Side chains at the interface of a minibinder and a glutathione S-transferase domain protein

The starting design was an 81-residue minibinder that laid two helices against its target, a glutathione S-transferase domain-containing protein from Actinomycetes.

Target sequence: MILHICSQAEWAVAEEEGVHAPASLDEVGFVHCSDPGTAHIPANAVFAGRTDLVLLVIDPVSLDATVRWEQGVPEHPAGILFPHVYGPINTSAVLAVVDFPPDESGVFALPRELAEQ

Starting design: SELEREIETYREQIENTVRVLRDYFRRRRAGEEVSEQERSGARYRLRFMKRLYDEYREVIAEDEELRRIFGEVFDFIEEWQ

The predicted pose of the binder on its target:
Amino acid sequence: MILHICSQAEWAVAEEEGVHAPASLDEVGFVHCSDPGTAHIPANAVFAGRTDLVLLVIDPVSLDATVRWEQGVPEHPAGILFPHVYGPINTSAVLAVVDFPPDESGVFALPRELAEQ
Amino acid sequence: SELEREIETYREQIENTVRVLRDYFRRRRAGEEVSEQERSGARYRLRFMKRLYDEYREVIAEDEELRRIFGEVFDFIEEWQ
């Protein structure tokens, strides 16, 4: 599986429309996703201060769009690759939606239900 | 087969995940400090790879490269303390 960070409001729209088409599609041509265990990296780098986030748990086999593992934006210093989805995410590929709040210090960590199971 | 096509969707993820795990365990053996987030991420990656193996066991068994990768993953699981 792969994970995608979006707002509760964005997911509400996507759920109604059947697809999630974030601004990154127009900006860079793909949707930013993470492997299991790395979702906290973009959360802390890009989404600091946000309290309205969810994680979309996605089955890449069920995606309509192509997924590729590529260097992140910006590149991770350890060379960790991130999944990029080259098209809208069909909501039928979303297995679960998990609340993704920061901790008391404002730091994001992988949710326990994903980390422990 | 359908399972063979499905595992191809995961191949890049499998290759990237084992690369990250190799680096994590290399750093631990060298006595380098790792953050709690890095340790938690590695644990999650091991559990994910084990679940993937359990689901695609038969297809993985027929692929020489995947067998080697998952052999490494099970070695890492044993090393995990």
């Amino acid at each position: 599986m792969i994970l995608h960070i979006c707002s509760q409001a964005e997911w509400a729209v996507a759920e109604e429309e059947g697809v999630h088409a974030p601004a990154s599609l127009d900006e860079v041509g793909f949707v930013h996703c993470s492997d299991p265990g790395t979702a906290h990296i973009p959360a802390n780098a890009v989404f600091a201060g946000r309290t309205d986030l969810v994680l979309l748990v996605i089955d890449p086999v069920s995606l309509d769009a192509t997924v590729r593992w590529e260097q992140g934006v910006p590149e991770h210093p350890a060379g960790i690759l991130f999944p990029h989805v080259y098209g809208p995410i069909n909501t039928s590929a979303v297995l679960a939606v998990v609340d993704f709040p920061p901790d008391e210090s404002g730091v994001f960590a992988l949710p326990r239900e994903l980390a422990e199971q | 087969s359908e399972l063979e096509r499905e595992i191809e969707t995961y191949r890049e993820q499998i290759e990237n995940t084992v690369r990250v795990l190799r680096d994590y365990f290399r750093r631990r053996r060298a006595g380098e400090e790792v953050s709690e987030q890095e340790r938690s991420g590695a644990r999650y990656r091991l559990r994910f790879m084990k679940r993937l193996y359990d689901e695609y066991r038969e297809v993985i068994a027929e692929d020489e490269e995947l067998r080697r990768i998952f052999g490494e993953v099970f070695d890492f699981i044993e090393e995990w303390q």

Along the binder's first helix, E6, T9 and Y10 rested on the target's P60 and V61 patch, while E12, Q13 and N16 gathered around target W69. From the second helix, Y44 lay against target P36 and its neighbours, R45 paired with target D35, and R47 and R51 reached the end of the target chain. All structures and binding outcomes here were computed, not measured. Each variant made one change to the working design, the best one so far, and was compared with it.

With Y44W, the binder was predicted to bind the target more readily. The tyrosine on the second helix had touched target M1, P36, L114 and A115, whereas the tryptophan kept only P36. Its broader ring may have suited the proline's surface, though the contacts alone did not explain the gain. Y44W entered the working design.

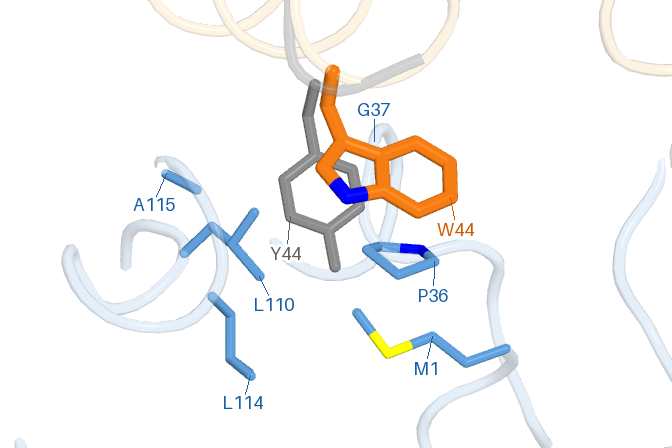
Y44W near target M1, P36, G37, L110, L114 and A115, with the old side chain gray, the new one orange and the target's residues blue. The close-ups each come from a single predicted structure, whose polar contacts are dashed; a bond that most other predictions lack is treated as absent in the text.

Q13A appeared in the prediction to make the binder far less potent than the working design. This first-helix glutamine had hydrogen-bonded to target D35 and the backbone of M1 while leaning on W69. Alanine has neither that reach nor a polar group, and the variant could not be placed reliably on the target.

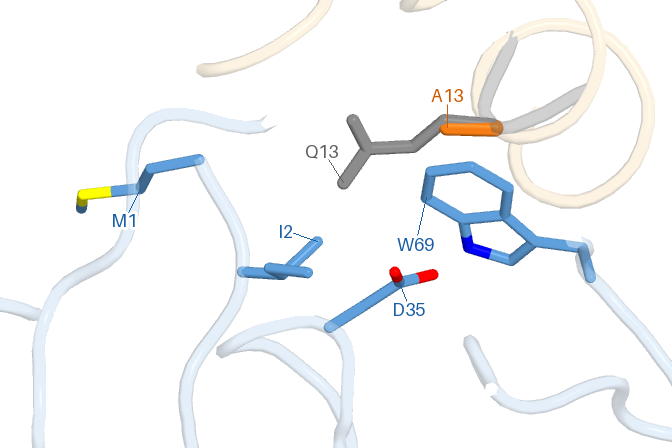
Q13A laid onto the earlier design's pose, with target M1, I2, D35 and W69.

For Q13M, the modelling returned severely impaired binding. Methionine has roughly the length of glutamine but lacks the amide that had bonded to target M1 and D35. Again no convincing arrangement of the complex emerged, which suggested that length alone was not enough. Q13 stayed.

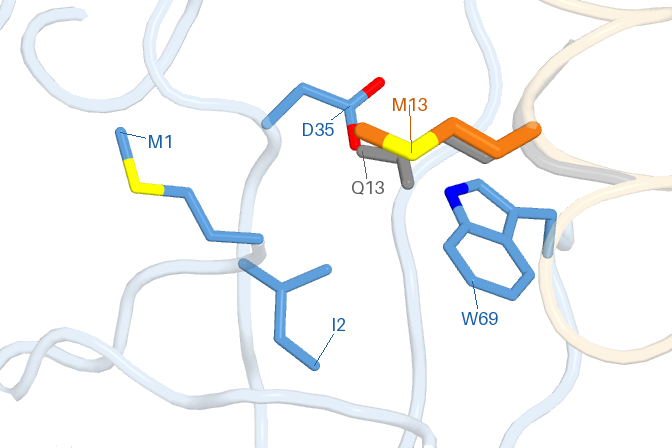
Q13M beside target M1, I2, D35 and W69.

R51A was judged far worse in predicted binding. The arginine had extended from the second helix to hydrogen-bond with the backbone of target Q117. Cutting it back to a methyl group removed that donor and left the binder's position uncertain, so the arginine was kept.

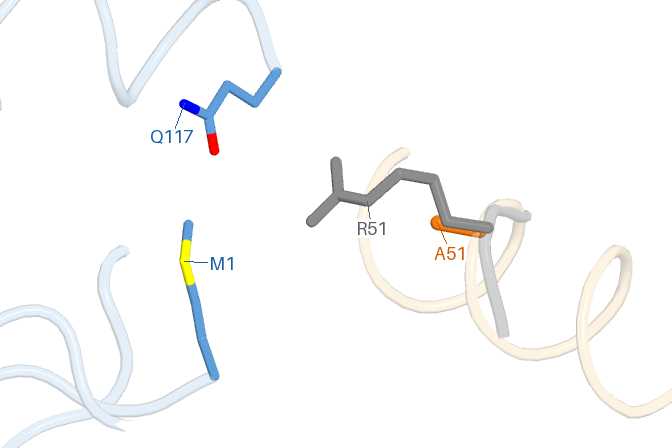
R51A superimposed on the earlier design's pose, near target M1 and Q117.

The computed outcome of W44T was a large loss of binding. The tryptophan had covered target P36, and with the small, polar threonine no dependable binding arrangement was found. Since both tyrosine and tryptophan had supported a complex, this site probably needed a broad aromatic surface. W44 remained.

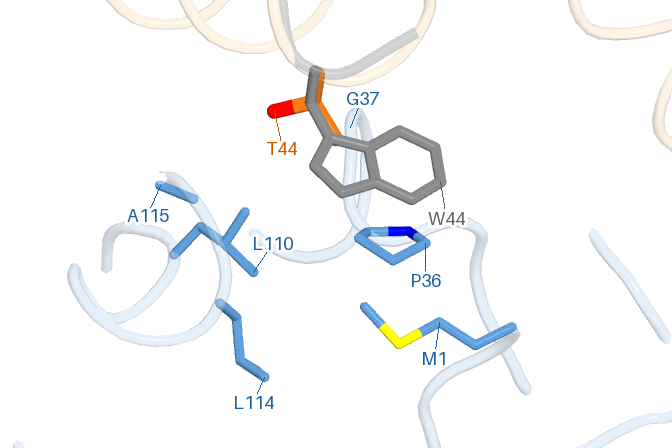
W44T laid onto the earlier design's pose, with target M1, P36, G37, L110, L114 and A115.

T9V had a favorable predicted effect on complex formation. Before and after the change, this first-helix residue sat against target P60 and V61. Valine has nearly the shape of threonine, with a methyl in place of the hydroxyl, so it likely made a better match for those nonpolar side chains. T9V joined Y44W in the working design.

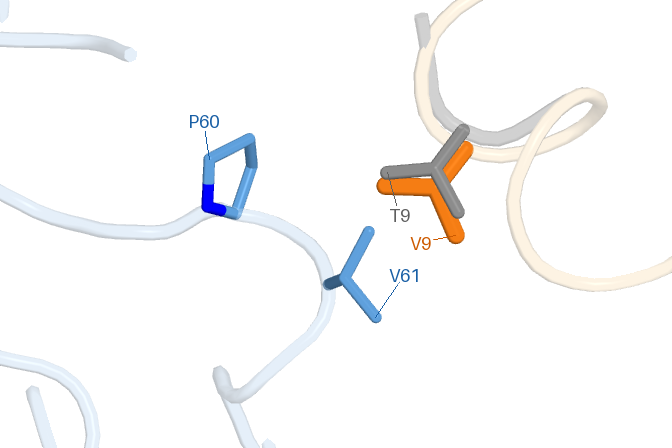
T9V next to target P60 and V61.

Carrying Q13I, the binder was expected to bind much less readily. In the current model Q13 simply rested on target W69, as did the isoleucine. However, binder E12 and N16 both lost their packing against W69, and binder Q37 left target H40. New contacts with target G79 and I80 did not compensate. Isoleucine branches close to the backbone and may have disturbed the fit of its neighbours, and the change was dropped.

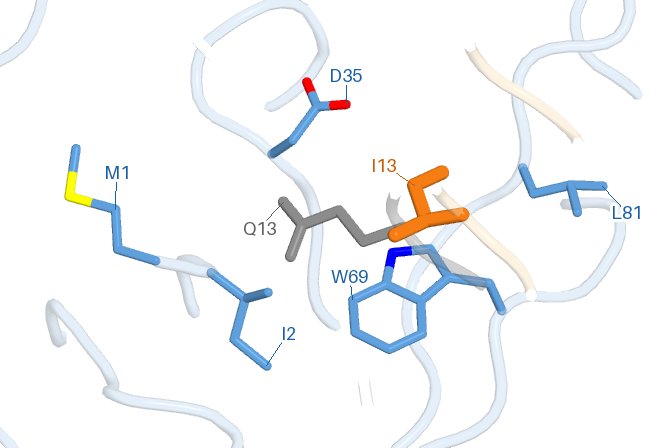
Q13I among target M1, I2, D35, W69 and L81.

N16W looked likely to make the binder far less potent, according to the model. The first-helix asparagine had touched target W69 and L81 and hydrogen-bonded to the L81 backbone. Tryptophan added contact with target I80 but gave up that bond. Binder R19 and R51 also lost their bonds to the target backbone, and binder V20 came away from I80. The bulky ring seemed to cost more than it supplied, so N16 was retained.

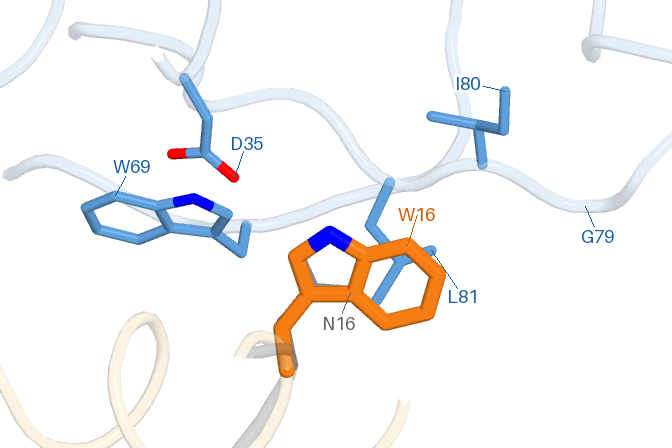
N16W with target D35, W69, G79, I80 and L81.

The prediction for V20F was sharply impaired binding. Valine and phenylalanine both met target I80 from the first helix, but the second helix's contacts shifted. It gained contacts with target G37, A109 and L114, while binder R45 lost its salt bridge to target D35. The larger ring may have nudged the binder out of its seat, and valine was kept.

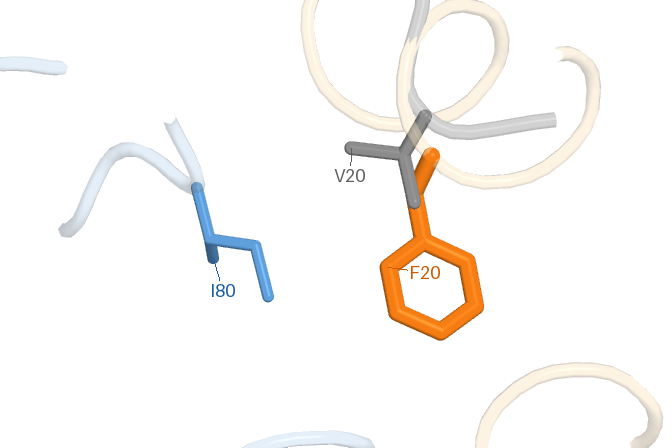
V20F beside target I80.

For R51N, the computed verdict was far worse. Asparagine can donate hydrogen bonds, but it made no lasting contact with the target where arginine had reached the Q117 backbone. Binder N16 also lost its packing on target W69, although binder Y10 and W44 picked up contacts. Together with the alanine result, this suggested that position 51 needed arginine's length, its charge or both.

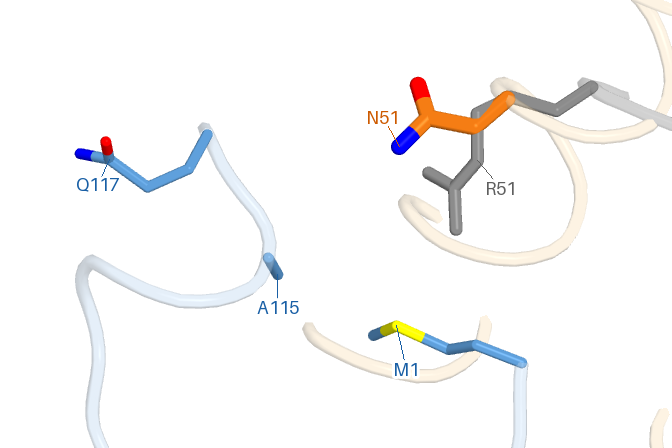
R51N near target M1, A115 and Q117.

R19Y resulted in no real change in predicted binding. The first-helix arginine had hydrogen-bonded to the backbone of target G79. Tyrosine bonded to the neighbouring A78 backbone instead and lay against target G79 and I80. One way of holding this loop was apparently about as good as the other, and the working design kept R19.

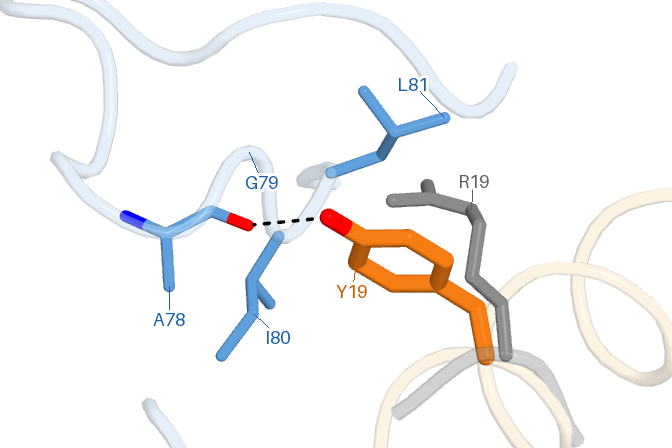
R19Y along target A78, G79, I80 and L81.

Q13M, tried again now that V9 was in place, had a strongly unfavorable effect on modelled complex formation. Methionine preserved the glutamine's contact with target W69 and added one with target I2, so the contacts offered no clear reason for the loss. The result agreed with the earlier methionine variant, and glutamine stayed.

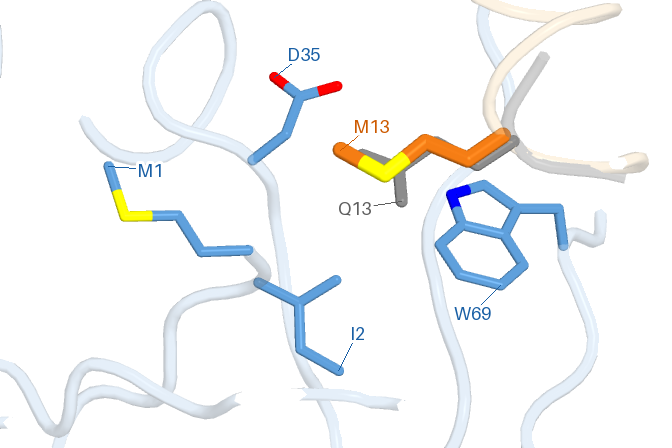
Q13M with target M1, I2, D35 and W69.

With R45Y, the binder was predicted to engage the target more readily. The second-helix arginine had formed a salt bridge with target D35. Tyrosine held the same partner through a hydrogen bond and also lay across target D35, G37 and T38. Elsewhere, binder Q13, D23 and Q37 gained packing against target D35, A78 and A109, respectively. A ring that covered the loop while still bonding to its aspartate plausibly outweighed the lost charge pair. R45Y was carried forward with Y44W and T9V.

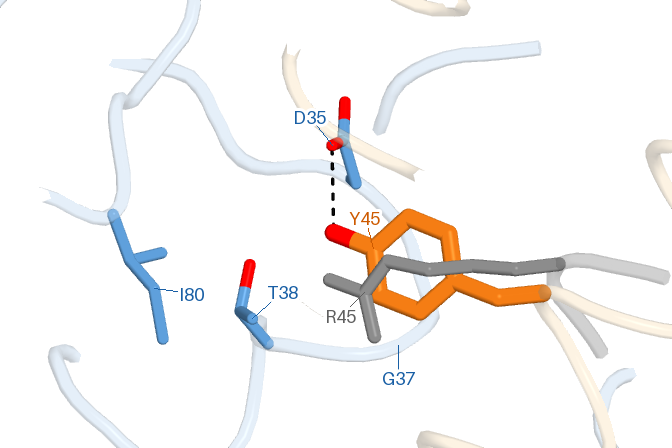
R45Y beside target D35, G37, T38 and I80.

G41S was expected to leave the binder less potent than this new working design. The glycine on the second helix had only grazed target G37. Serine pressed against it and hydrogen-bonded to its backbone, but binder W44 lost its own contact with G37, and binder D23 and R47 lost interactions with target A78 and E116. Even a small side chain may have acted as a wedge here, and the change was set aside.

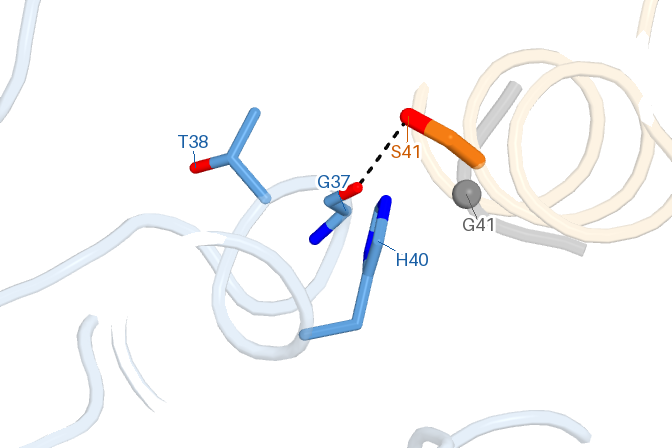
G41S near target G37, T38 and H40.

Modelling of Y45L showed greatly impaired binding. Leucine still touched target G37, but the hydrogen bond to D35 and the packing against D35 and T38 were gone. Arginine and tyrosine had each offered the target's aspartate a polar partner, which leucine cannot do, so nonpolar bulk alone seemed a poor fit for this loop. Y45 was retained.

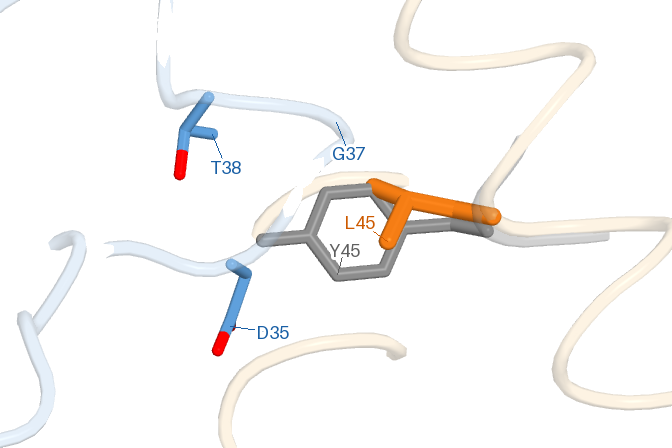
Y45L with target D35, G37 and T38.

G41F came out far worse in predicted binding. Where glycine had scarcely met the target, phenylalanine reached its G37, H40 and L110. Meanwhile binder Q37 lost target H40 and A109, and binder D23 again lost target A78. As with serine, local gains came with losses elsewhere, suggesting that the lack of a side chain let the helix sit close. G41 stayed.

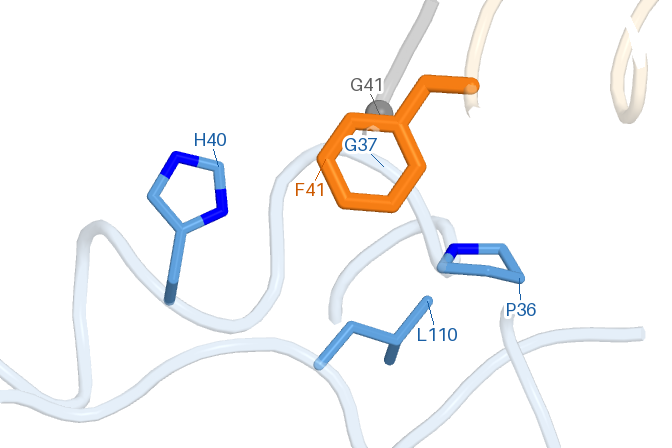
G41F among target P36, G37, H40 and L110.

The computed outcome of Q13F was essentially unchanged binding. In the working design, glutamine was once more hydrogen-bonded to target D35 and the M1 backbone. Phenylalanine lost both bonds but kept the packing against target D35 and W69. Binder Y10 took up a bond to the M1 backbone, while binder R47 lost its bond to target E116. Glutamine and phenylalanine both end in a flat group, which may have fitted here as alanine, methionine and isoleucine did not, although those were tried before R45Y. The change was not adopted.

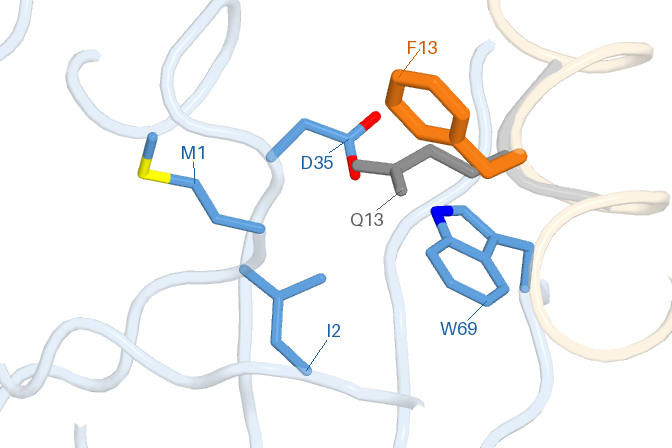
Q13F beside target M1, I2, D35 and W69.

The best design overall combined T9V/Y44W/R45Y. Its predicted binding was far better than that of the starting design, and its interface was modelled with confidence.

Final design: SELEREIEVYREQIENTVRVLRDYFRRRRAGEEVSEQERSGARWYLRFMKRLYDEYREVIAEDEELRRIFGEVFDFIEEWQ

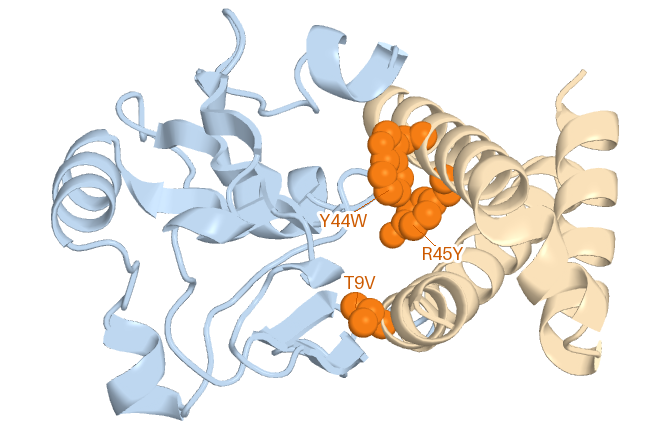
The final complex, with the target pale blue, the binder pale orange and the side chains of T9V/Y44W/R45Y as orange spheres.

Against this target, the predictions favored aromatic residues on the binder's second helix: tryptophan at 44 over target P36, G37 and L110, and tyrosine at 45, combining a covering ring with a hydrogen bond to target D35. They also favored glycine at 41 and a long arginine at 51 to reach the target's Q117 backbone. On the first helix, they preferred nonpolar valine at 9 against target P60 and V61, compact valine at 20 against target I80, and Q13 and N16 around target D35 and W69, next to the untested salt bridge from binder E12 to target R68. Phenylalanine at 13 and tyrosine at 19 were tolerated without benefit.

The predictions argued against shortening binder residues 44 or 51, placing leucine at 45, adding a side chain at 41, putting large rings at 16 or 20, or using alanine, methionine or isoleucine at 13. Several of these changes created new contacts and still fared worse, so a side chain was best judged by its effect on the whole interface.